Editing a Minibinder for a PknH-like Extracellular Domain, One Residue at a Time

The target is the PknH-like extracellular domain-containing protein from Gordonia araii, and the binder is a minibinder of 65 residues. Nothing here was measured in a laboratory: the structures and the effects on binding alike are computational predictions.

Target sequence: MLTASDLLPGAYISTPLTDPYVPIDQELKGEQAKPSSPEGCHELRLDALTGLSKVPLSAMLFQPYGAAGSGVQYTQMVVHDSNAVARQVTSTETCADRWLTDSRGRNTARRVTPLPEPSSMPDSARVFLWHTWQDDAGSVERRIDGYALVGNMGMHLFATSSGEIEIKEFESVFRKAVNRFAEASSGR

Starting design: RRRRERFRSTREIAEYLLRLIEARARDDDDDDDFSRFVFRLLFYYYIYMTYGISEDDFLSRIEKL

Co-folded model of the target and the binder:
């Protein structure tokens, strides 16, 4: 888990809960019926998120303000189930370069591009990175997603911005997050 | 009825969530209740950001917390 000292001031870290309650299946009822390209992407993404609601979450970090005035926001989630994160990875791979229809029938264009694994990743970690460009009726957002799997643990770190995201900056933050995550997970 | 305010960026959404957390911190005596609120709020934000539910659906859900 990243700490407040790894990011700019204003980072918030939730207290870990062993039995968080979020009724994902009730909250997302009906979302699977919406059209997508490729067909079935709503269902695939919903299944991955529903899986998260059934496992203990370790912690969530929320950084509302960007590092060094960049306007880039960071979010990290740590999960005591690597399979829940692996399903997120699978849905991203399957639904790259696609559009999704929102609840109002509008199509959001997406382009998802894999990024190379950063240097100096711990040997125990399997990592996956993507850059996403998204255009919702002229409102452009960019994000970088980084996932790591270590043993039975999984993590997801993402950065979002309406502007450019410096890939090397993300890699630096991601490297710190993965190394701390791997250290915590290696405590046998 | 449509809401007239819409967030123009993810930064505005993030700032709004921080204000909700800070406001709730002043009202709660029970650290467990506050911790549950924060976790649920951030997890709904995670769903919104990763799955892409509509802004109206997201706001409706967190207003009930």

The starting design is the first incumbent, the best design so far, against which each new one is compared. What happens if Leu18, on the binder's first helix, gives up a little bulk and becomes valine, as Leu18Val?

The replacement is predicted to be beneficial, and the design carrying it becomes the incumbent. In the starting design Leu18 rests against the target's Tyr65 alone; Val18 touches Tyr12, Pro64 and Tyr65. Valine is smaller but still hydrophobic, which probably suits this patch of aromatic rings and proline. Some contacts also shift elsewhere: the binder's Thr10 gains a hydrogen bond to the target's Glu141, while Tyr44 loses its contacts with Glu27.

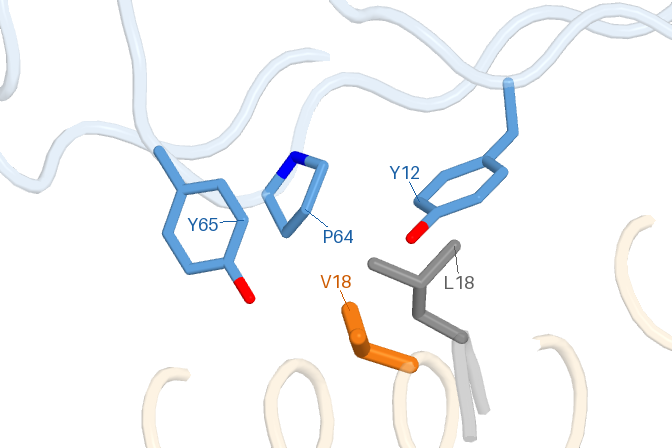
Close-up of Leu18Val with the target's Tyr12, Pro64 and Tyr65; the old side chain is gray, the new one orange and the target's residues blue. Only one of the repeated predictions is pictured each time, with dashes for its possible hydrogen bonds; a bond that most other predictions lack is treated as absent in the text.

Arg6 lies in the loop before the first helix, close to a target residue that is also positively charged. Does it matter if one basic side chain is exchanged for another, as Arg6Lys?

The replacement is predicted to be neutral, so the incumbent stays. Arg6 sits near the target's Arg104, a pairing of like charges, and Lys6 makes only slight contact with the same residue. Both side chains are positively charged, so the swap probably leaves the mild electrostatic mismatch much as it was.

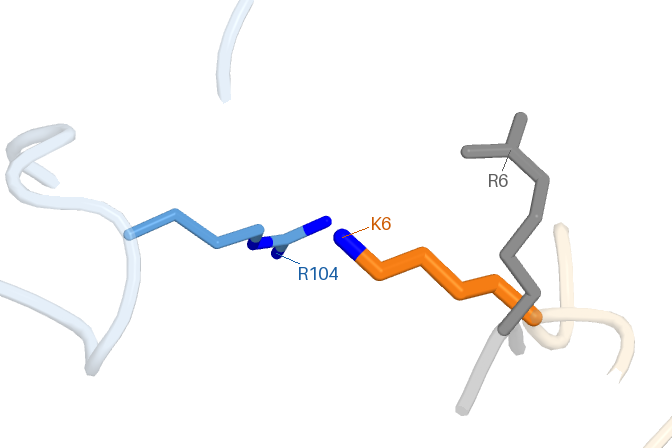
Close-up of Arg6Lys with the target's Arg104.

Further along the first helix is Glu22, one turn on from the new Val18. Would a hydrophobic side chain serve better here, as in Glu22Leu?

The replacement is predicted to be deleterious, and the incumbent is kept. Glu22 hydrogen-bonds to the target's Tyr12, whereas Leu22 only grazes that residue. Leucine's side chain cannot form hydrogen bonds, so the loss of this polar contact is a likely reason for the result. Small gains elsewhere, including a hydrogen bond from the binder's Arg61 to the backbone of the target's Glu27, do not make up for it in the prediction.

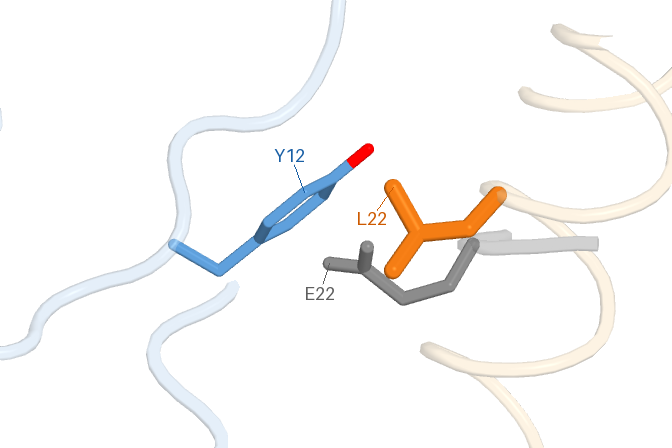
Close-up of Glu22Leu with the target's Tyr12.

Tyr46 sits on the second helix, facing the target. How much rides on its large aromatic side chain if it is cut down to serine, as Tyr46Ser?

A great deal: the replacement is predicted to be strongly deleterious, and the incumbent stands. Tyr46 lies against the target's Leu52, Met60, Met77, His156 and Phe158, and it also hydrogen-bonds to Gln88 and His156. With Ser46 the model does not settle on a reliable placement, so no new contacts can be read from it. Serine is small and has no ring, and it probably cannot replace either the broad hydrophobic contact or the reach of tyrosine.

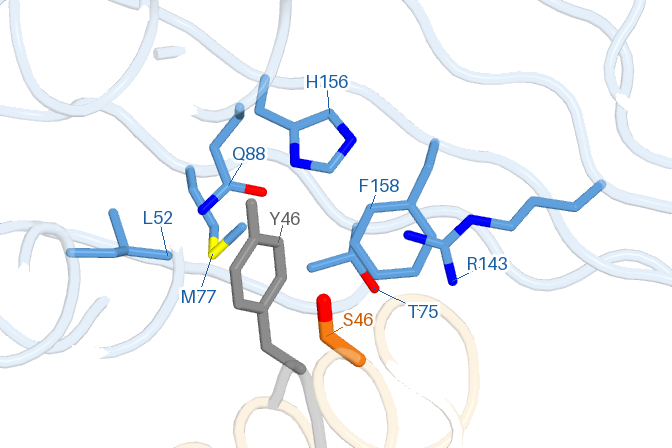
Close-up of Tyr46Ser with the target's Leu52, Thr75, Met77, Gln88, Arg143, His156 and Phe158.

Thr50 is one turn further along the same helix. Can this position take a big aromatic residue, as in Thr50Tyr?

The prediction says no: the replacement is predicted to be strongly deleterious, and the incumbent does not change. Thr50 hydrogen-bonds through its backbone to the target's Arg45 and also bonds to Arg143. Tyr50 keeps the backbone bond and gains contact with His156, but the bond to Arg143 is gone. The binder's Thr10 and Val18 each lose a contact too. The likeliest cause is size, since tyrosine is far bulkier than threonine and may disturb the fit around it.

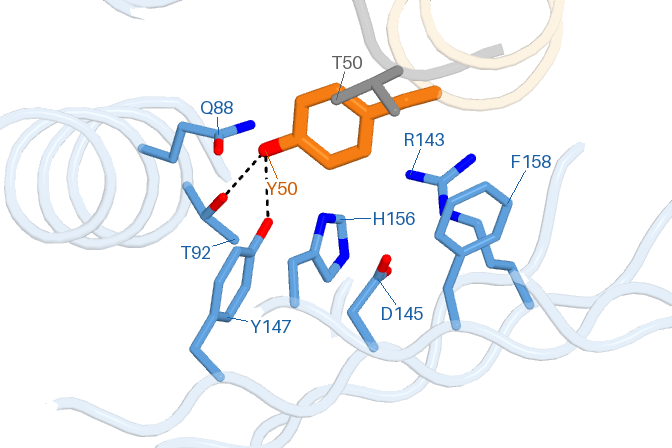
Close-up of Thr50Tyr with the target's Gln88, Thr92, Arg143, Asp145, Tyr147, His156 and Phe158.

Ile53 lies in the loop that follows the second helix. Does it make a difference if its branched side chain becomes a longer, more flexible one, as Ile53Met?

Very little: the replacement is predicted to be neutral, and the incumbent remains. Ile53 rests against the target's Glu31, while Met53 has only a faint contact with Leu28. Both side chains are hydrophobic and uncharged, which may be why the exchange costs so little. Elsewhere the binder's Phe39 and Phe43 pick up contacts with the target's Leu17 and Met60, and Val18 loses its contact with Tyr65.

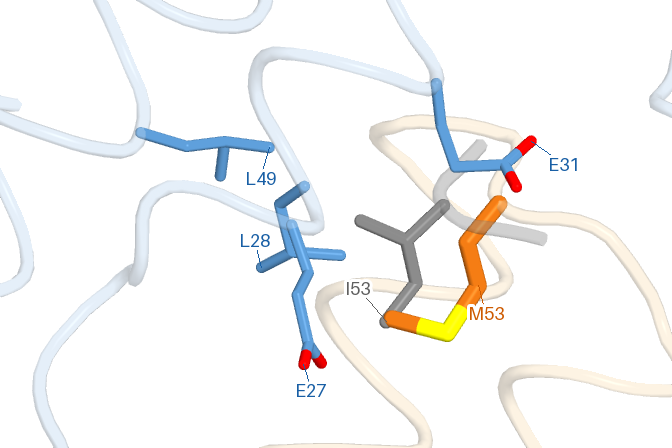
Close-up of Ile53Met with the target's Glu27, Leu28, Glu31 and Leu49.

Back on the first helix, Ala14 has one of the smallest side chains at the interface. Is there room for a larger hydrophobic one, as in Ala14Leu?

The replacement is predicted to be deleterious, so the incumbent is retained. Ala14 touches the target's Phe62, Pro64 and Gln73, yet the larger Leu14 keeps only Gln73. Elsewhere, the binder's Tyr46 loses its hydrogen bond to the target's Gln88. Leucine is probably too big for a place that alanine fits, so that added hydrophobic surface brings less contact instead of more.

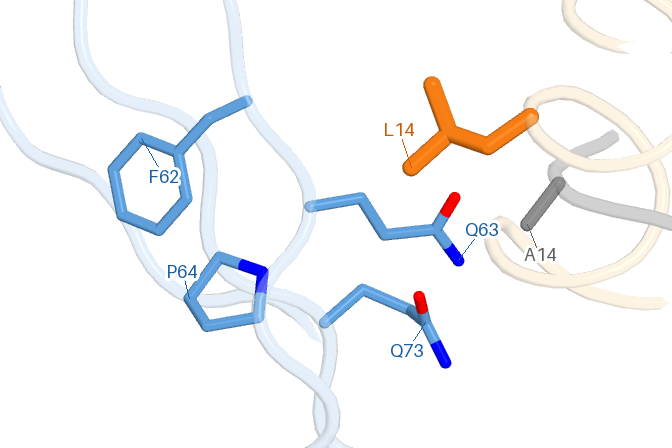
Close-up of Ala14Leu with the target's Phe62, Gln63, Pro64 and Gln73.

Thr10, near the start of the first helix, works through hydrogen bonds. Can a different polar side chain do the same job, as in Thr10His?

It appears so: the replacement is predicted to be neutral, and the incumbent holds its place. Thr10 hydrogen-bonds to the target's Gln73 and Glu141, with a further backbone bond to Glu141, and it touches Thr160. His10 still bonds to both Gln73 and Glu141, although the bond to Gln73 now comes from its backbone. Histidine is polar and can form hydrogen bonds, which plausibly explains why little is lost.

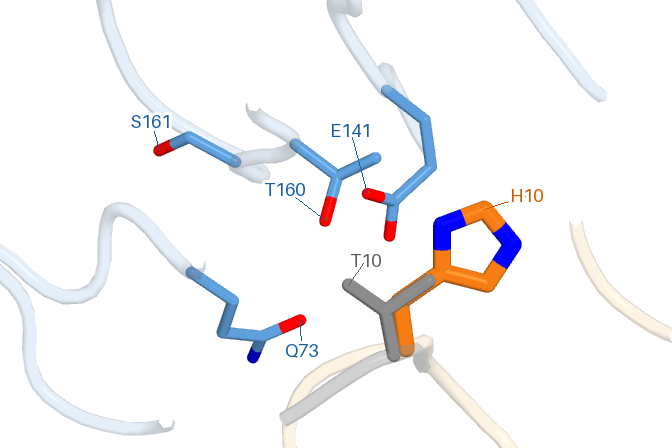
Close-up of Thr10His with the target's Gln73, Glu141, Thr160 and Ser161.

Ile47 is next to Tyr46 on the second helix and meets a hydrophobic part of the target. What does a negative charge do there, as Ile47Glu?

The replacement is predicted to be strongly deleterious, leaving the incumbent in place. Ile47 nestles against the target's Ile24 and Leu49. Glu47 finds a hydrogen bond to Tyr21 and still touches Leu49, but it loses Ile24. A charged side chain is a poor match for hydrophobic neighbors, and one new hydrogen bond probably does not repay the cost of placing it there.

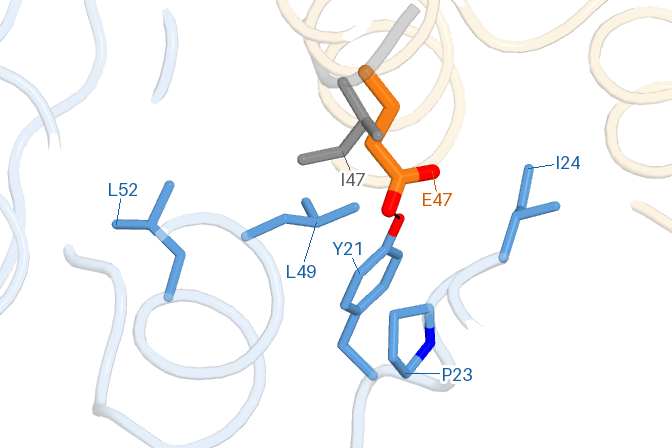
Close-up of Ile47Glu with the target's Tyr21, Pro23, Ile24, Leu49 and Leu52.

Ser9 sits in the loop just ahead of the first helix. If its hydroxyl group is removed, as Ser9Ala, does the interface notice?

The replacement is predicted to be deleterious, and the incumbent is unchanged. The contacts at this position do not explain why. Ser9 only brushes the target's Glu141, and Ala9 has no lasting contact with the target at all. Farther away, the binder's Tyr51 loses its packing against the target's Ala48 and Gln88, but whether that shift causes the poorer result is unclear.

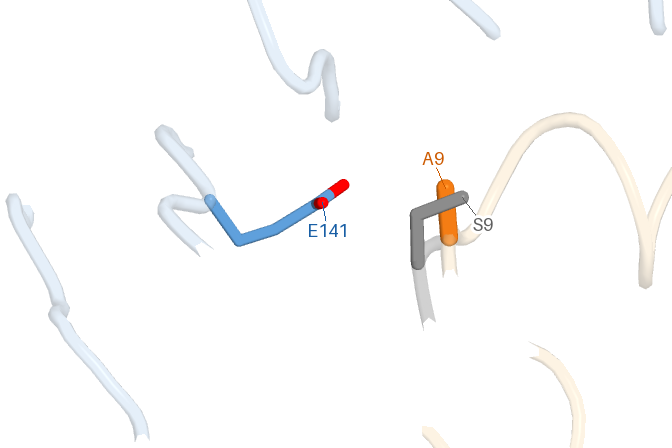
Close-up of Ser9Ala with the target's Glu141.

Position 14 on the first helix comes up again. If leucine is one test of size there, what about an aromatic ring, as Ala14Tyr?

This replacement, too, is predicted to be deleterious, and the incumbent stays. Here the direct contacts look good on paper: Tyr14 keeps the target's Phe62, Pro64 and Gln73 and adds Gln63. Even so, the binder's Tyr46 again loses its hydrogen bond to Gln88, and Val18 loses Tyr65. Since leucine and tyrosine both do worse than alanine, bulk itself is the likely problem. More contacts at one residue do not guarantee a better interface.

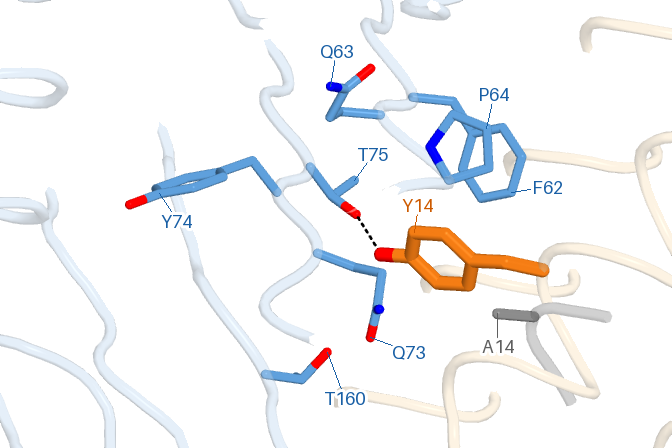
Close-up of Ala14Tyr with the target's Phe62, Gln63, Pro64, Gln73, Tyr74, Thr75 and Thr160.

Asp32 is at the beginning of the second helix, near a target leucine. Does trading its charge for a hydrophobic side chain help, as in Asp32Val?

The replacement is predicted to be neutral, and the incumbent carries on. Asp32 lies against the target's Leu17, and Val32 touches the same residue only lightly. On chemistry alone valine might seem the better partner for leucine, but the model shows no closer contact. This position probably contributes little either way.

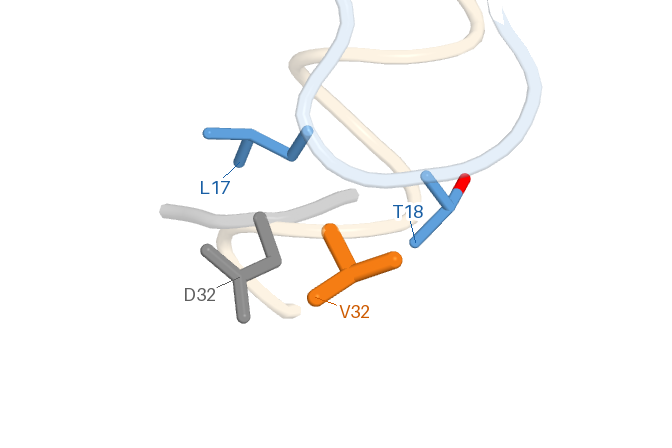
Close-up of Asp32Val with the target's Leu17 and Thr18.

Position 10 now returns with a third kind of polar side chain, this one negatively charged. Is being polar enough, as Thr10Glu?

It is not: the replacement is predicted to be strongly deleterious, and the incumbent is kept. Glu10 still touches the target's Glu141 and Thr160 and reaches Ser161, but the hydrogen bonds to Gln73 and Glu141 disappear. It also places one negative charge beside another. Repulsion between the two glutamates is the probable reason, and it fits with histidine being tolerated at the same position.

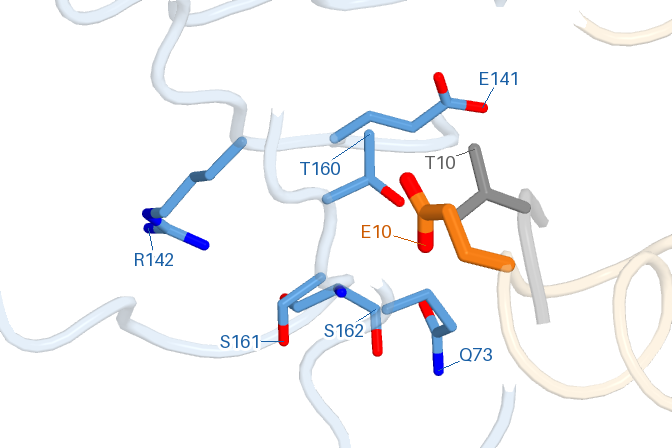
Close-up of Thr10Glu with the target's Gln73, Glu141, Arg142, Thr160, Ser161 and Ser162.

Tyr51, close to the end of the second helix, combines an aromatic ring with a hydroxyl group. Is the hydroxyl needed, or will the ring do alone, as Tyr51Phe?

The ring does better alone: the replacement is predicted to be beneficial, and this design, which carries both Leu18Val and Tyr51Phe, is the new incumbent. Tyr51 packs against the target's Arg45, Ala48, Leu49 and Gln88 and hydrogen-bonds to Gln88. Phe51 gives up that bond and Arg45 but gains Leu52. Phenylalanine is the more hydrophobic of the two, which probably suits the alanine and leucines here. Elsewhere, the binder's Tyr44 gains a hydrogen bond to the backbone of the target's Pro23.

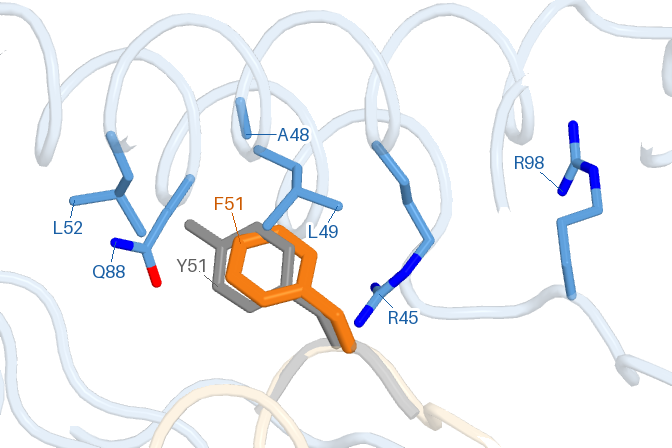
Close-up of Tyr51Phe with the target's Arg45, Ala48, Leu49, Leu52, Gln88 and Arg98.

Ser35 lies on the second helix, where its backbone meets the target. Does a longer, charged side chain change anything, as Ser35Glu?

Not by much: the replacement is predicted to be neutral, and the incumbent stays. Ser35 hydrogen-bonds to the target's Ser14 through its backbone, while Glu35 makes only slight contact there. The binder's Val38 and Ile47 also lose contacts, with Ser14 and Glu27. The contacts alone would suggest a small loss, and they do not explain why the prediction shows none.

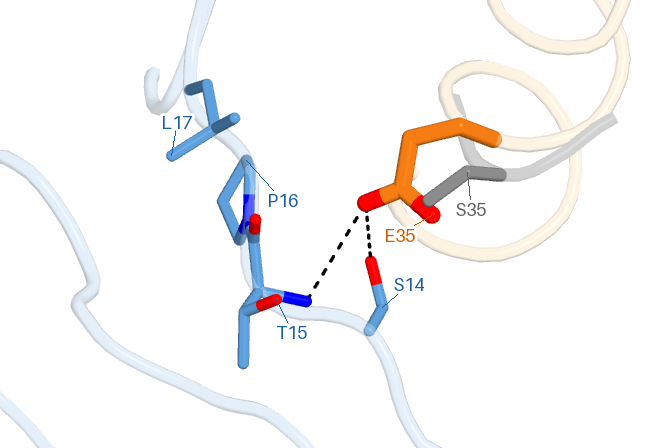
Close-up of Ser35Glu with the target's Ser14, Thr15, Pro16 and Leu17.

Position 50 on the second helix gets another look. What if threonine gives way to a hydrophobic residue of nearly the same size, as Thr50Val?

The replacement is predicted to be neutral, and the incumbent is not displaced. In the incumbent Thr50 has only light contacts with the target, among them Arg45, His156 and Phe158. Val50 packs against His156 and Phe158 and makes a backbone hydrogen bond to Arg45. Valine and threonine are similar in size, so this result fits the idea that bulk, more than lost polarity, is what counts against tyrosine here.

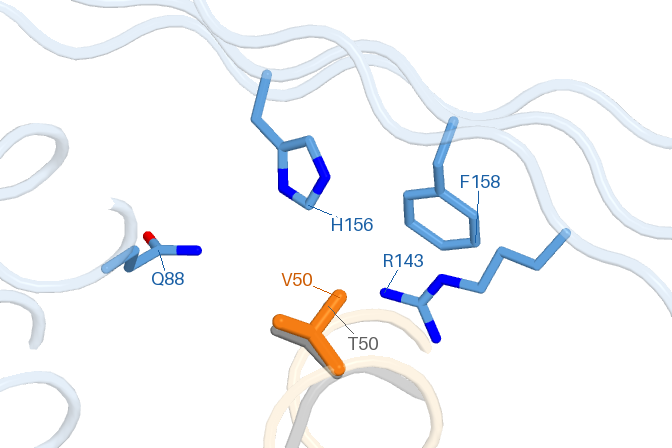
Close-up of Thr50Val with the target's Gln88, Arg143, His156 and Phe158.

The best design overall is therefore the one with Leu18Val and Tyr51Phe, predicted to be strongly beneficial relative to the starting design.

Best design: RRRRERFRSTREIAEYLVRLIEARARDDDDDDDFSRFVFRLLFYYYIYMTFGISEDDFLSRIEKL

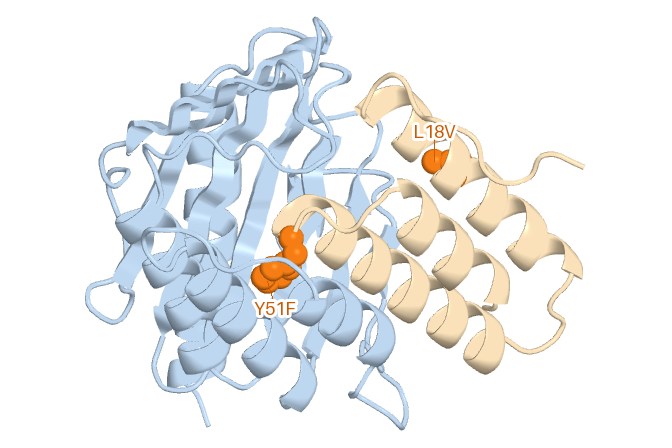
The whole final complex, with the target pale blue, the binder pale orange and the side chains that differ from the start shown as orange spheres.

What, then, does this target want from a binder? The predictions favor a second helix that presents a mostly hydrophobic, aromatic face. Tyr46 is its clearest anchor, needing a large ring that can also hydrogen-bond near the target's Gln88 and His156; serine fails there. Position 47 favors a hydrophobic side chain over a negative charge. Position 51 favors a plain aromatic ring against Ala48, Leu49 and Leu52. Phe39 and Phe43 also make broad hydrophobic contacts in the model, though no replacement tests them.

The first helix calls for restraint. Position 14 favors alanine over either larger residue tried, and position 18 favors valine over leucine. Position 10 accepts threonine or histidine but not a negative charge beside the target's Glu141, and position 22 favors a glutamate that can bond to Tyr12. On the second helix, position 50 tolerates threonine or valine but not the bulk of tyrosine. The single replacements tried at positions 6, 32, 35 and 53 make little difference, and the preference for serine at position 9 remains unexplained.

The habits to avoid are filling a snug position with a larger side chain, putting a charge among hydrophobic neighbors or next to a like charge, and judging a replacement by its number of contacts alone.